# Interface mutations in a minibinder against a MarR family regulator

The site on this bacterial MarR family transcriptional regulator posed a mixed chemical problem. Its helices presented aromatic and aliphatic side chains among charged and polar ones, so a binder had to cover nonpolar surface without burying polar groups unpaired.

Target sequence: MESSNFKKTTRKYFETALNMHEAIAKKAGLSGTDHKYLGYLIEKGEMTAGELAKISGLTTGAITGVIDRLEKNKLVKRKFLPDDRRKVMIVPNLEKANQLFAPIFKKLQKDTELLISSFSSRELEVVHRYFESAIGIMEKMSKSILEEN

Starting 63-residue minibinder: MSKKIKIDDLTPEEIIDHAESALSFLEMQESYVKSSGDSGSGVRLNLEALKQSLALVLAEKLN

Predicted structure:
């Protein structure tokens, strides 16, 4: 494969991946970017609206809109703390998230397994070597940047 | 789907935002398949492919 064709395929892969994940988010009633904030909650657990705004880099108004959309779709709940009603905990609804996304993840995993199995061991070794080399490049770059701080 | 994302129409910041959301989905998928007893290697491959393709796309966009 010529280098220019490889770059075209890589660009198309990226754009296709973004569009697929946008479609998955829309199934949950969200934009693609809104799902990022649900991901923070699932990974880190419940947190205050203020904490979510801080890690998200969003204004108070913007994060409120995100939380409203998540709550409307039953992906989070607001919980008011007994000793400070101004402090609102945002609690992820893990059961609902799993209900919406697990069937999609199962299908994707099955299709990905079929795709991988369609290649010989020799062919997979070439793909593996590409990613190992790319990981090495990115690790060296990260180390260089951190040492310059 | 009424409108497709076209990376030519996006700013670098918008590209990063979409990519972070896609990475978040892939990380959720990895957690799910591992909790179901799968190694998650196929998902990990897609995670690395998305990161590498993001780097390439941003380099082209910022030139």
């Amino acid at each position: 494969m010529e280098s220019s064709n490889f770059k075209k395929t890589t660009r198309k892969y990226f754009e296709t991946a973004l569009n697929m994940h946008e479609a998955i988010a829309k199934k949950a009633g969200l934009s693609g970017t809104d799902h990022k904030y649900l991901g923070y909650l699932i990974e880190k657990g419940e947190m205050t609206a203020g904490e979510l705004a801080k890690i998200s880099g969003l204004t108070t108004g913007a994060i409120t809109g995100v939380i409203d959309r998540l709550e409307k779709n039953k992906l989070v709940k607001r919980k008011f703390l007994p000793d400070d009603r101004r402090k609102v905990m945002i609690v992820p609804n893990l059961e609902k998230a799993n209900q919406l996304f697990a069937p999609i993840f199962k299908k994707l995993q099955k299709d990905t397994e079929l795709l991988i199995s369609s290649f010989s061991s020799r062919e997979l070794e070439v793909v593996h070597r590409y990613f190992e080399s790319a990981i090495g490049i990115m690790e060296k770059m990260s180390k260089s940047i951190l040492e310059e701080n | 789907m009424s409108k497709k994302i076209k990376i030519d129409d996006l700013t670098p910041e918008e590209i990063i935002d979409h990519a972070e959301s896609a990475l978040s989905f892939l990380e959720m998928q990895e957690s799910y398949v591992k909790s179901s007893g799968d190694s998650g290697s196929g998902v990990r491959l897609n995670l690395e492919a998305l990161k590498q393709s993001l780097a390439l796309v941003l380099a082209e966009k910022l030139n």

All structures and binding outcomes described here were predicted by a model, not measured. Each variant was made from the reference, the best design up to that point, and compared with it. Mutated residues belong to the binder, and their contact partners to the target.

## The N-terminal loop and the two helices

The first variant changed Ile7 to Met, Glu20 to Asp and Leu50 to Val. In the loop, Ile7 had lain against target Arg11, Phe14 and Glu15; Glu20 in helix 1 had paired with Lys36, and Leu50 in helix 2 had touched Phe14. The variant was a poorer predicted binder. All these contacts persisted and Met7 also reached Leu18, leaving the decline unexplained.

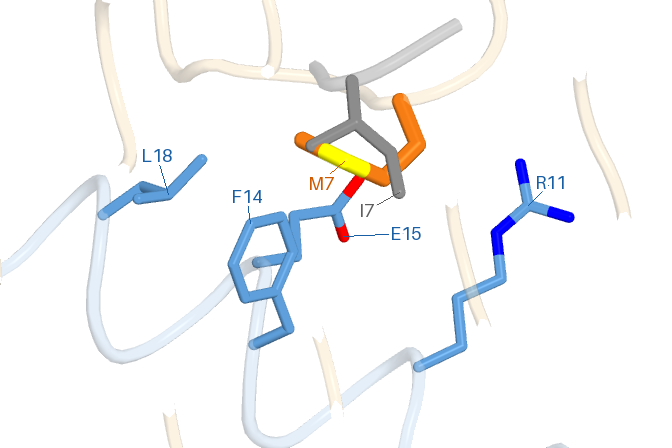
Ile7 to Met, with the old side chain gray, the new one orange, and target Arg11, Phe14, Glu15 and Leu18 blue. Each close-up shows one of several predicted models, with close polar atoms joined by dashes; some don't hold up in repeat predictions, and the text doesn't count them.

Glu20 to Asp was next combined with Gln29 to Ile and Ala49 to Phe. Gln29 had contacted target Phe105 and Leu108, while Ala49 had faced Tyr13 and Phe131. A poorer predicted binder resulted. Ile29 lost Leu108, and the bulkier Phe49 found no new partners. The shorter Asp20 kept its salt bridge and, although common to both declines, was never tested alone.

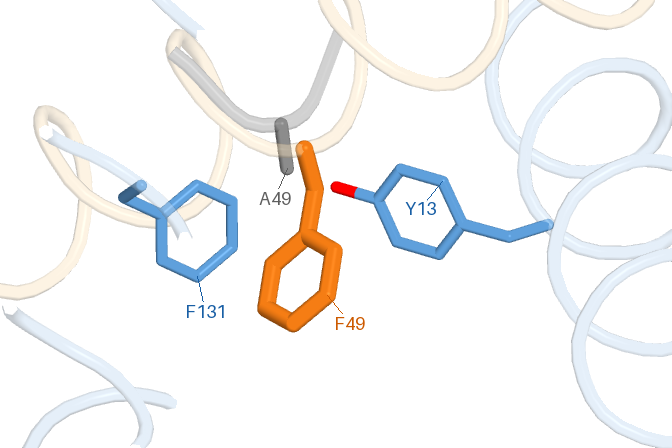
Ala49 to Phe beside target Tyr13 and Phe131.

In helix 2, Asn46 to Leu replaced a hydrogen-bond partner of target Tyr13, and Leu50 to Val shortened the side chain on Phe14. This design was a poorer predicted binder, even though Leu46 packed against Tyr13, Leu108 and Thr112. Valine, which is less suited to helices than leucine, may have contributed.

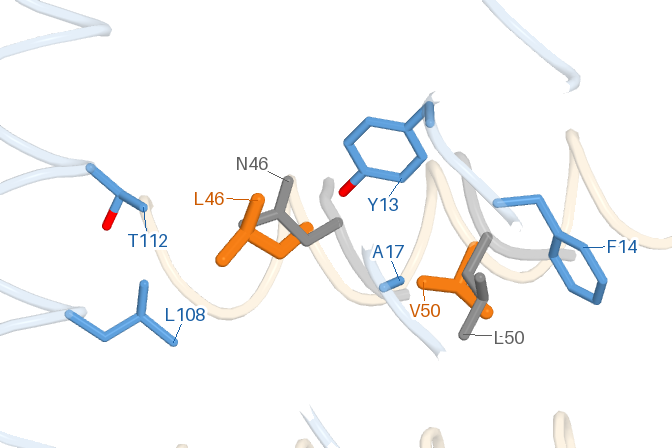
Asn46 to Leu and Leu50 to Val near target Tyr13, Phe14, Leu108 and Thr112.

Ile5 to Lys was paired with Tyr32 to Phe. Ile5 had covered target Leu18, Asn19 and Glu22, and Tyr32 had rested on Ala102, Phe105 and Lys106. The pair gave a poorer predicted binder. Lys5 traded its packing for a salt bridge to Glu22, perhaps an unequal exchange, while Phe32 shifted toward Ala97, Asn98 and Phe101.

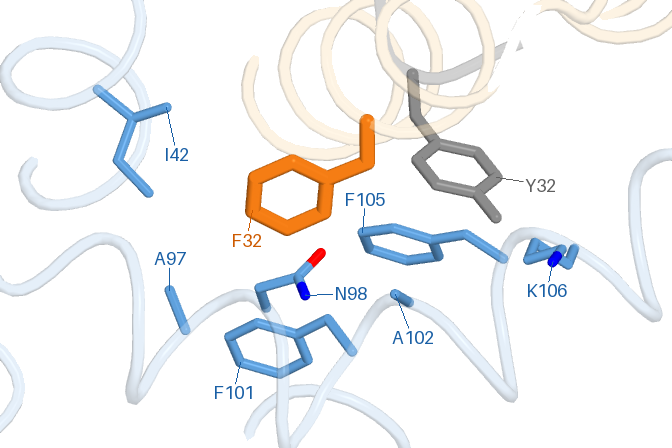
Tyr32 to Phe among target Ala97, Asn98, Phe101, Ala102, Phe105 and Lys106.

Another variant carried Met28 to Tyr, Leu50 to Phe and Leu56 to Ile. Met28 had sat among target His35, Ile42, Phe101 and Phe105, Leu50 on Phe14, and Leu56 on Lys7 and Thr10. It was a far better predicted binder and became the reference, with all three mutations carried forward. Tyr28 retained most of the nonpolar contacts and added hydrogen bonds to the Ala97 and Asn98 backbone and the Asn98 side chain. Phe50 extended to Ala17 and Leu18, whereas Ile56 kept only Thr10. A ring with a polar tip plausibly suited the pocket around position 28, although its contribution was not isolated.

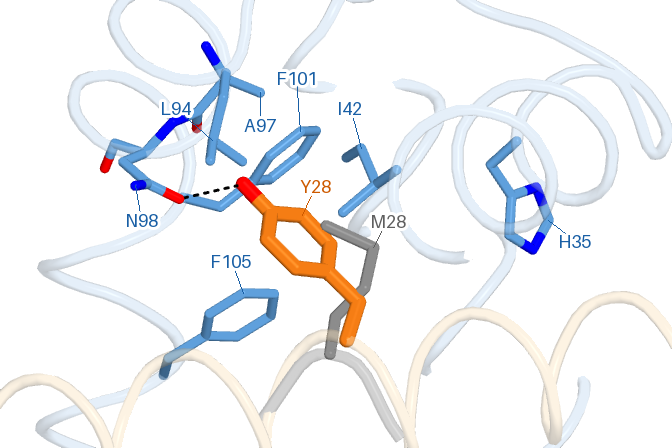
Met28 to Tyr among target Ile42, Ala97, Asn98, Phe101 and Phe105.

## Helix 1 and the surrounding contacts

Phe25 to Tyr, Gln52 to Val and Leu54 to Val followed. Phe25 had nestled among target Ile24, His35, Leu38, Phe101 and Phe105; Gln52 had hydrogen-bonded to Tyr130, and Leu54 had touched Phe14. The result was a far poorer predicted binder. Tyr25 lost Ile24, Leu38 and Phe105, suggesting that a hydroxyl fitted this largely nonpolar pocket badly. Val52 gained packing but gave up its hydrogen bond.

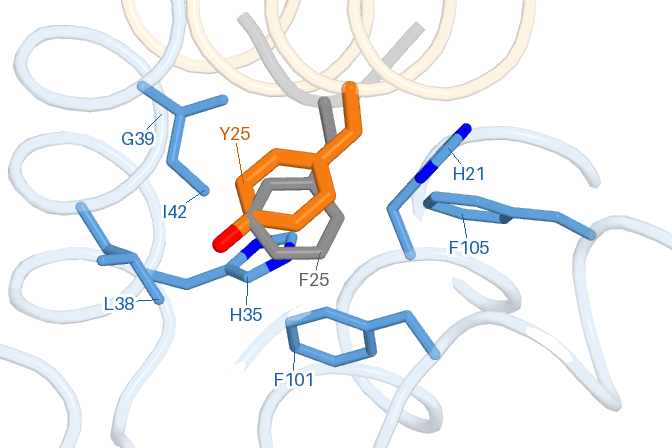
Phe25 to Tyr with target His21, His35, Leu38, Phe101 and Phe105.

Phe25 to Leu altered the same pocket, alongside Asp17 to Lys. Asp17 had hydrogen-bonded to target Thr33 and formed a salt bridge with Lys36. This variant proved a far poorer predicted binder. Lys17 only grazed Thr33, and Leu25 no longer reached His35, Leu38 or Phe101. Charge reversal and an underfilled pocket were both plausible causes.

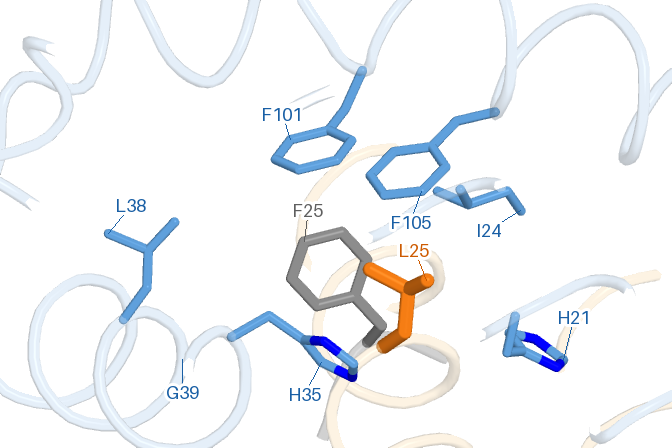
Phe25 to Leu with target Ile24, His35, Leu38, Phe101 and Phe105.

Glu20 to Tyr and Ser21 to His replaced a salt-bridge partner of target Lys36 and a small residue against Thr33, His35 and Lys36. Together they made a poorer predicted binder. The new histidine hydrogen-bonded to His35, but Tyr20 scarcely met the target, and binder Asp17 and His18 lost interactions with Thr33. The missing charge or the added bulk may have unsettled this patch.

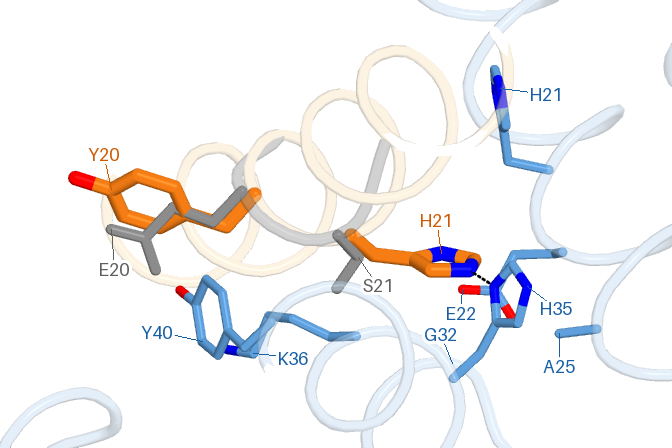
Ser21 to His and Glu20 to Tyr near target His21, Glu22, His35, Lys36 and Tyr40.

Phe50 to Leu was tested with Glu60 to Asp. Phe50 had spanned target Phe14, Ala17 and Leu18, and Glu60 had paired with Arg11. Predicted binding was essentially unchanged, and the reference stood. Leu50 touched only Phe14 and Asp60 switched to Lys7, suggesting that the ring at position 50 was dispensable.

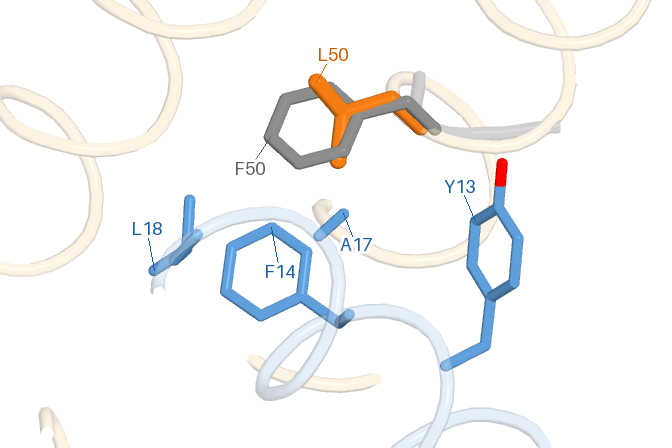
Phe50 to Leu beside target Tyr13, Phe14, Ala17 and Leu18.

The next variant combined Ile7 to Thr, Leu26 to Lys and Asp38 to Phe. Ile7 had contacted target Phe14 and Glu15, Leu26 had touched His21, and Asp38 had hydrogen-bonded to Gln109. It was a far poorer predicted binder. Thr7 added hydrogen bonds to Arg11 and Glu15, Lys26 stayed on His21, and Phe38 lost Gln109. That loss, or the cost of placing polar groups at packed positions, could have been responsible.

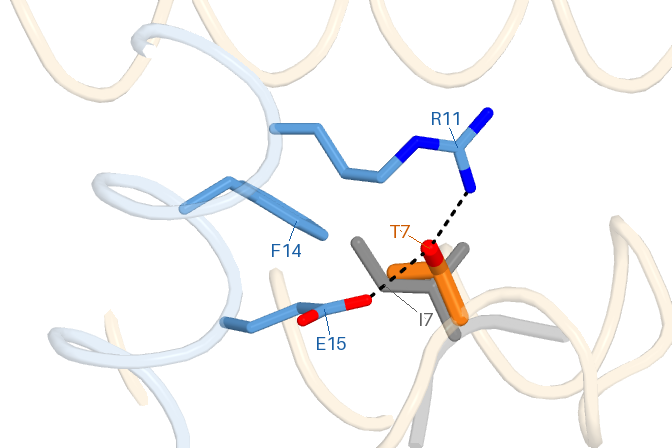
Ile7 to Thr against target Arg11, Phe14 and Glu15.

Leu26 to Phe, Tyr28 to Trp and Phe50 to Leu changed the residues facing target His21, the Ala97 and Asn98 pocket, and the Phe14 patch, respectively. They yielded a poorer predicted binder. Phe26 moved to Met20, and Trp28 packed broadly but lacked the tyrosine's hydrogen bonds. Since Leu50 had been tolerated earlier, positions 26 and 28 were the likelier causes.

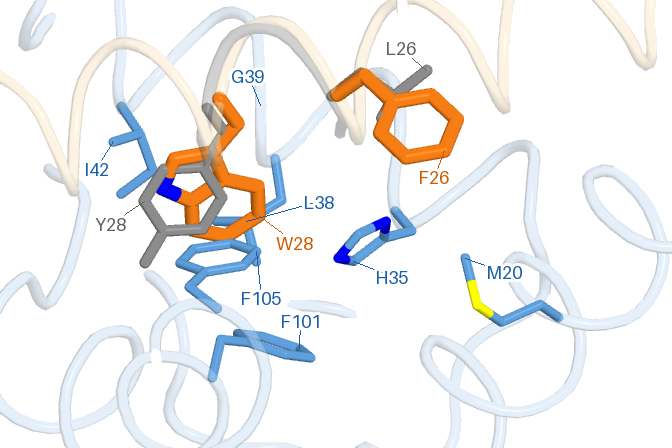
Tyr28 to Trp and Leu26 to Phe with target Met20, His35, Ile42, Phe101 and Phe105.

Phe25 to Gln, in the pocket lined by target Leu38 and Phe101, accompanied Val57 to Leu, on Phe14. A far poorer predicted binder emerged. Leu57 added Arg11, while Gln25 hydrogen-bonded to His21 but lost Leu38 and Phe101. Binder Asp17 also lost its polar contacts. Every replacement of Phe25 had coincided with a large decline, implicating this ring, although none was made alone.

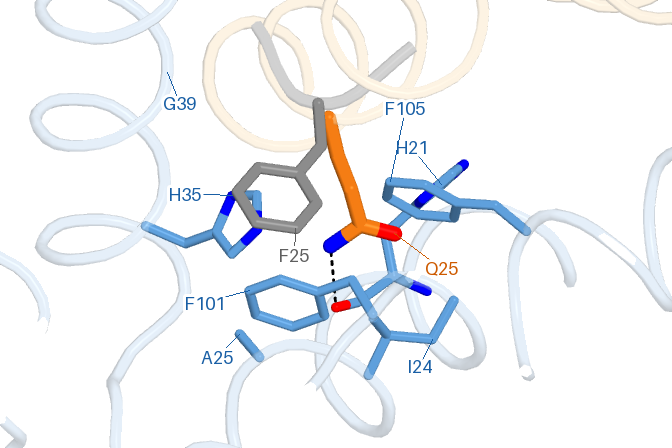
Phe25 to Gln among target His21, Ile24, His35, Phe101 and Phe105.

Ser21 to Ala and Val33 to Phe came next. Ser21 had adjoined target Thr33, His35 and Lys36, and Val33 had touched Gln109. This was a better predicted binder, and both mutations entered the reference. Ala21 kept the same partners, while Phe33 spread across Phe105, Lys106 and Gln109. Wider packing and alanine's preference for helices may both have helped.

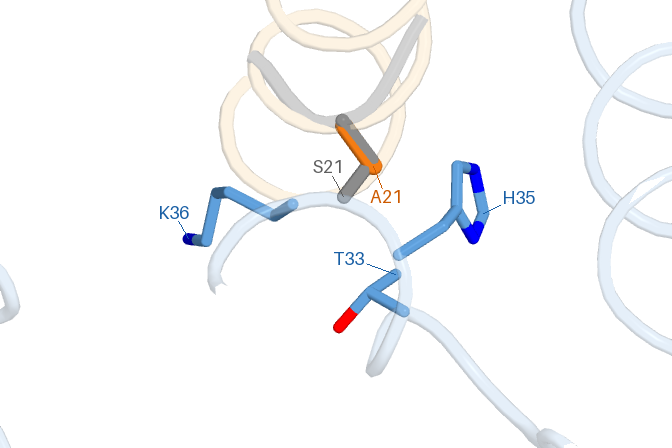
Ser21 to Ala against target Thr33, His35 and Lys36.

Ala22 to Thr was then joined by Gln29 to Ser. Ala22 had only brushed target Leu18, His21 and His35; Gln29 had hydrogen-bonded to His21 and leaned on Phe105. The design was a poorer predicted binder. Thr22 packed against Ala17 and His21, but Ser29 lost the hydrogen bond and several binder contacts with Thr33 disappeared, possibly because the branched threonine displaced the helix.

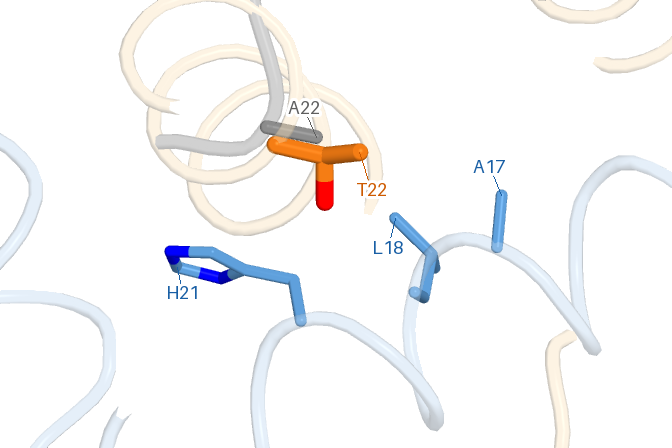
Ala22 to Thr near target Ala17, Leu18 and His21.

## The loops and neighbouring helix positions

Gly40 to Tyr altered a loop residue that skimmed target Gln109, and Phe50 to Met replaced the ring on Phe14, Ala17 and Leu18. The variant was a comparable predicted binder and was not retained. The new tyrosine remained peripheral, and methionine reached the same partners as the ring, apparently an adequate substitute.

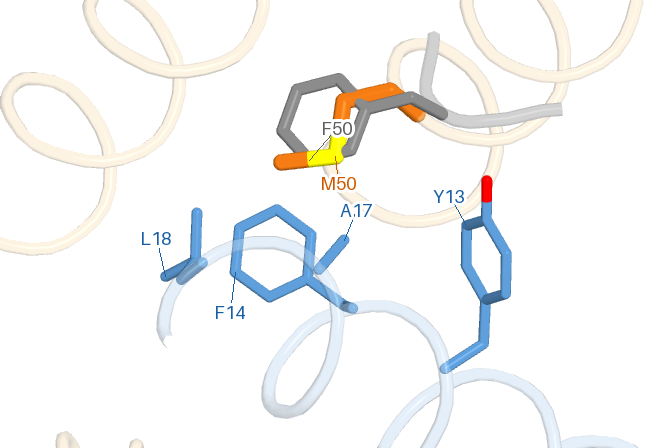
Phe50 to Met beside target Tyr13, Phe14, Ala17 and Leu18.

Ile7 to Asp and Asp8 to Trp changed the N-terminal loop, where Ile7 had covered target Arg11, Phe14 and Glu15 and Asp8 had paired with Arg11. The outcome was a poorer predicted binder. Asp7 took over the salt bridge but lost Phe14 and lay near the like charge of Glu15, both probably costly. Trp8 made little contact.

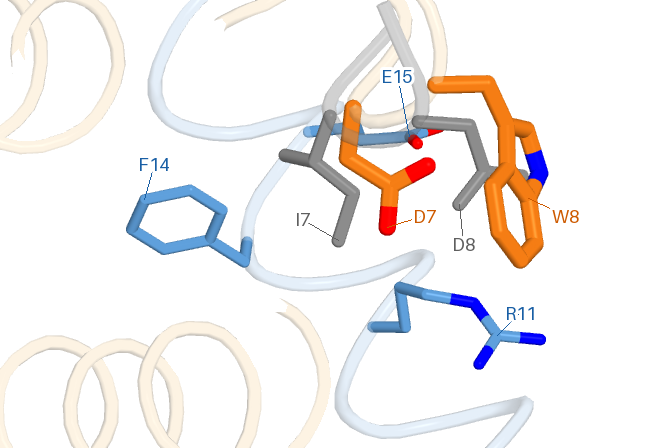
Ile7 to Asp and Asp8 to Trp with target Arg11, Phe14 and Glu15.

Leu23 to Ile was combined with Val43 to Ala. Leu23 had lacked a stable target contact, and the Val43 backbone had hydrogen-bonded to Gln109. Predicted binding stayed about level, so the reference was kept. Ile23 likewise found no steady partner and Ala43 hardly reached Gln109, consistent with minor roles for both positions.

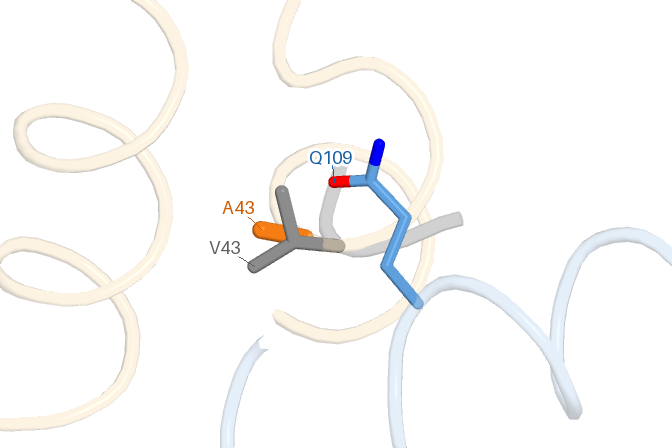
Val43 to Ala beside target Gln109.

## The whole interface

The best design, a far better predicted binder than the start, carried Ser21 to Ala, Met28 to Tyr, Val33 to Phe, Leu50 to Phe and Leu56 to Ile.

Final sequence: MSKKIKIDDLTPEEIIDHAEAALSFLEYQESYFKSSGDSGSGVRLNLEAFKQSLAIVLAEKLN

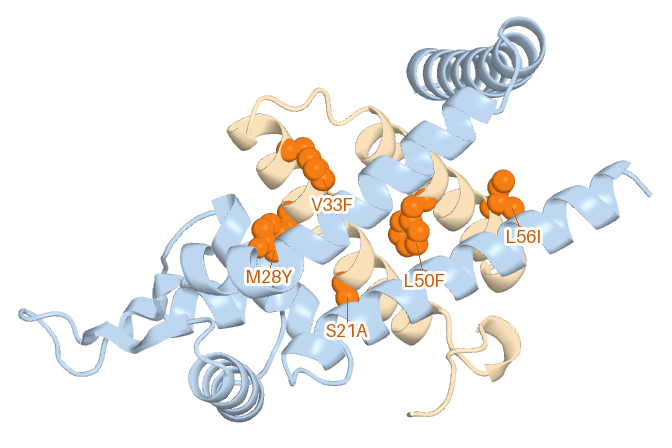
The final complex, with the target pale blue, the binder pale orange and the mutated side chains as orange spheres.

Because mutations came in groups, preferences at single positions remained inferences. The predictions favored an aromatic face on binder helix 1 around target Phe101 and Phe105: Phe25 in the nonpolar pocket, Tyr28 hydrogen-bonding to Ala97 and Asn98, and Phe33 extending the packing. They also favored acidic binder Asp17 and Glu20 beside target Lys36, small residues at binder positions 21 and 22, and nonpolar cover for target Phe14 from binder Ile7 and position 50, where Phe, Met and Leu all appeared acceptable. The changes to avoid, according to the predictions, were replacing Phe25, removing the acids near Lys36, shortening position 50 to Val, and putting polar or charged side chains at the packed binder positions 5, 7 and 26.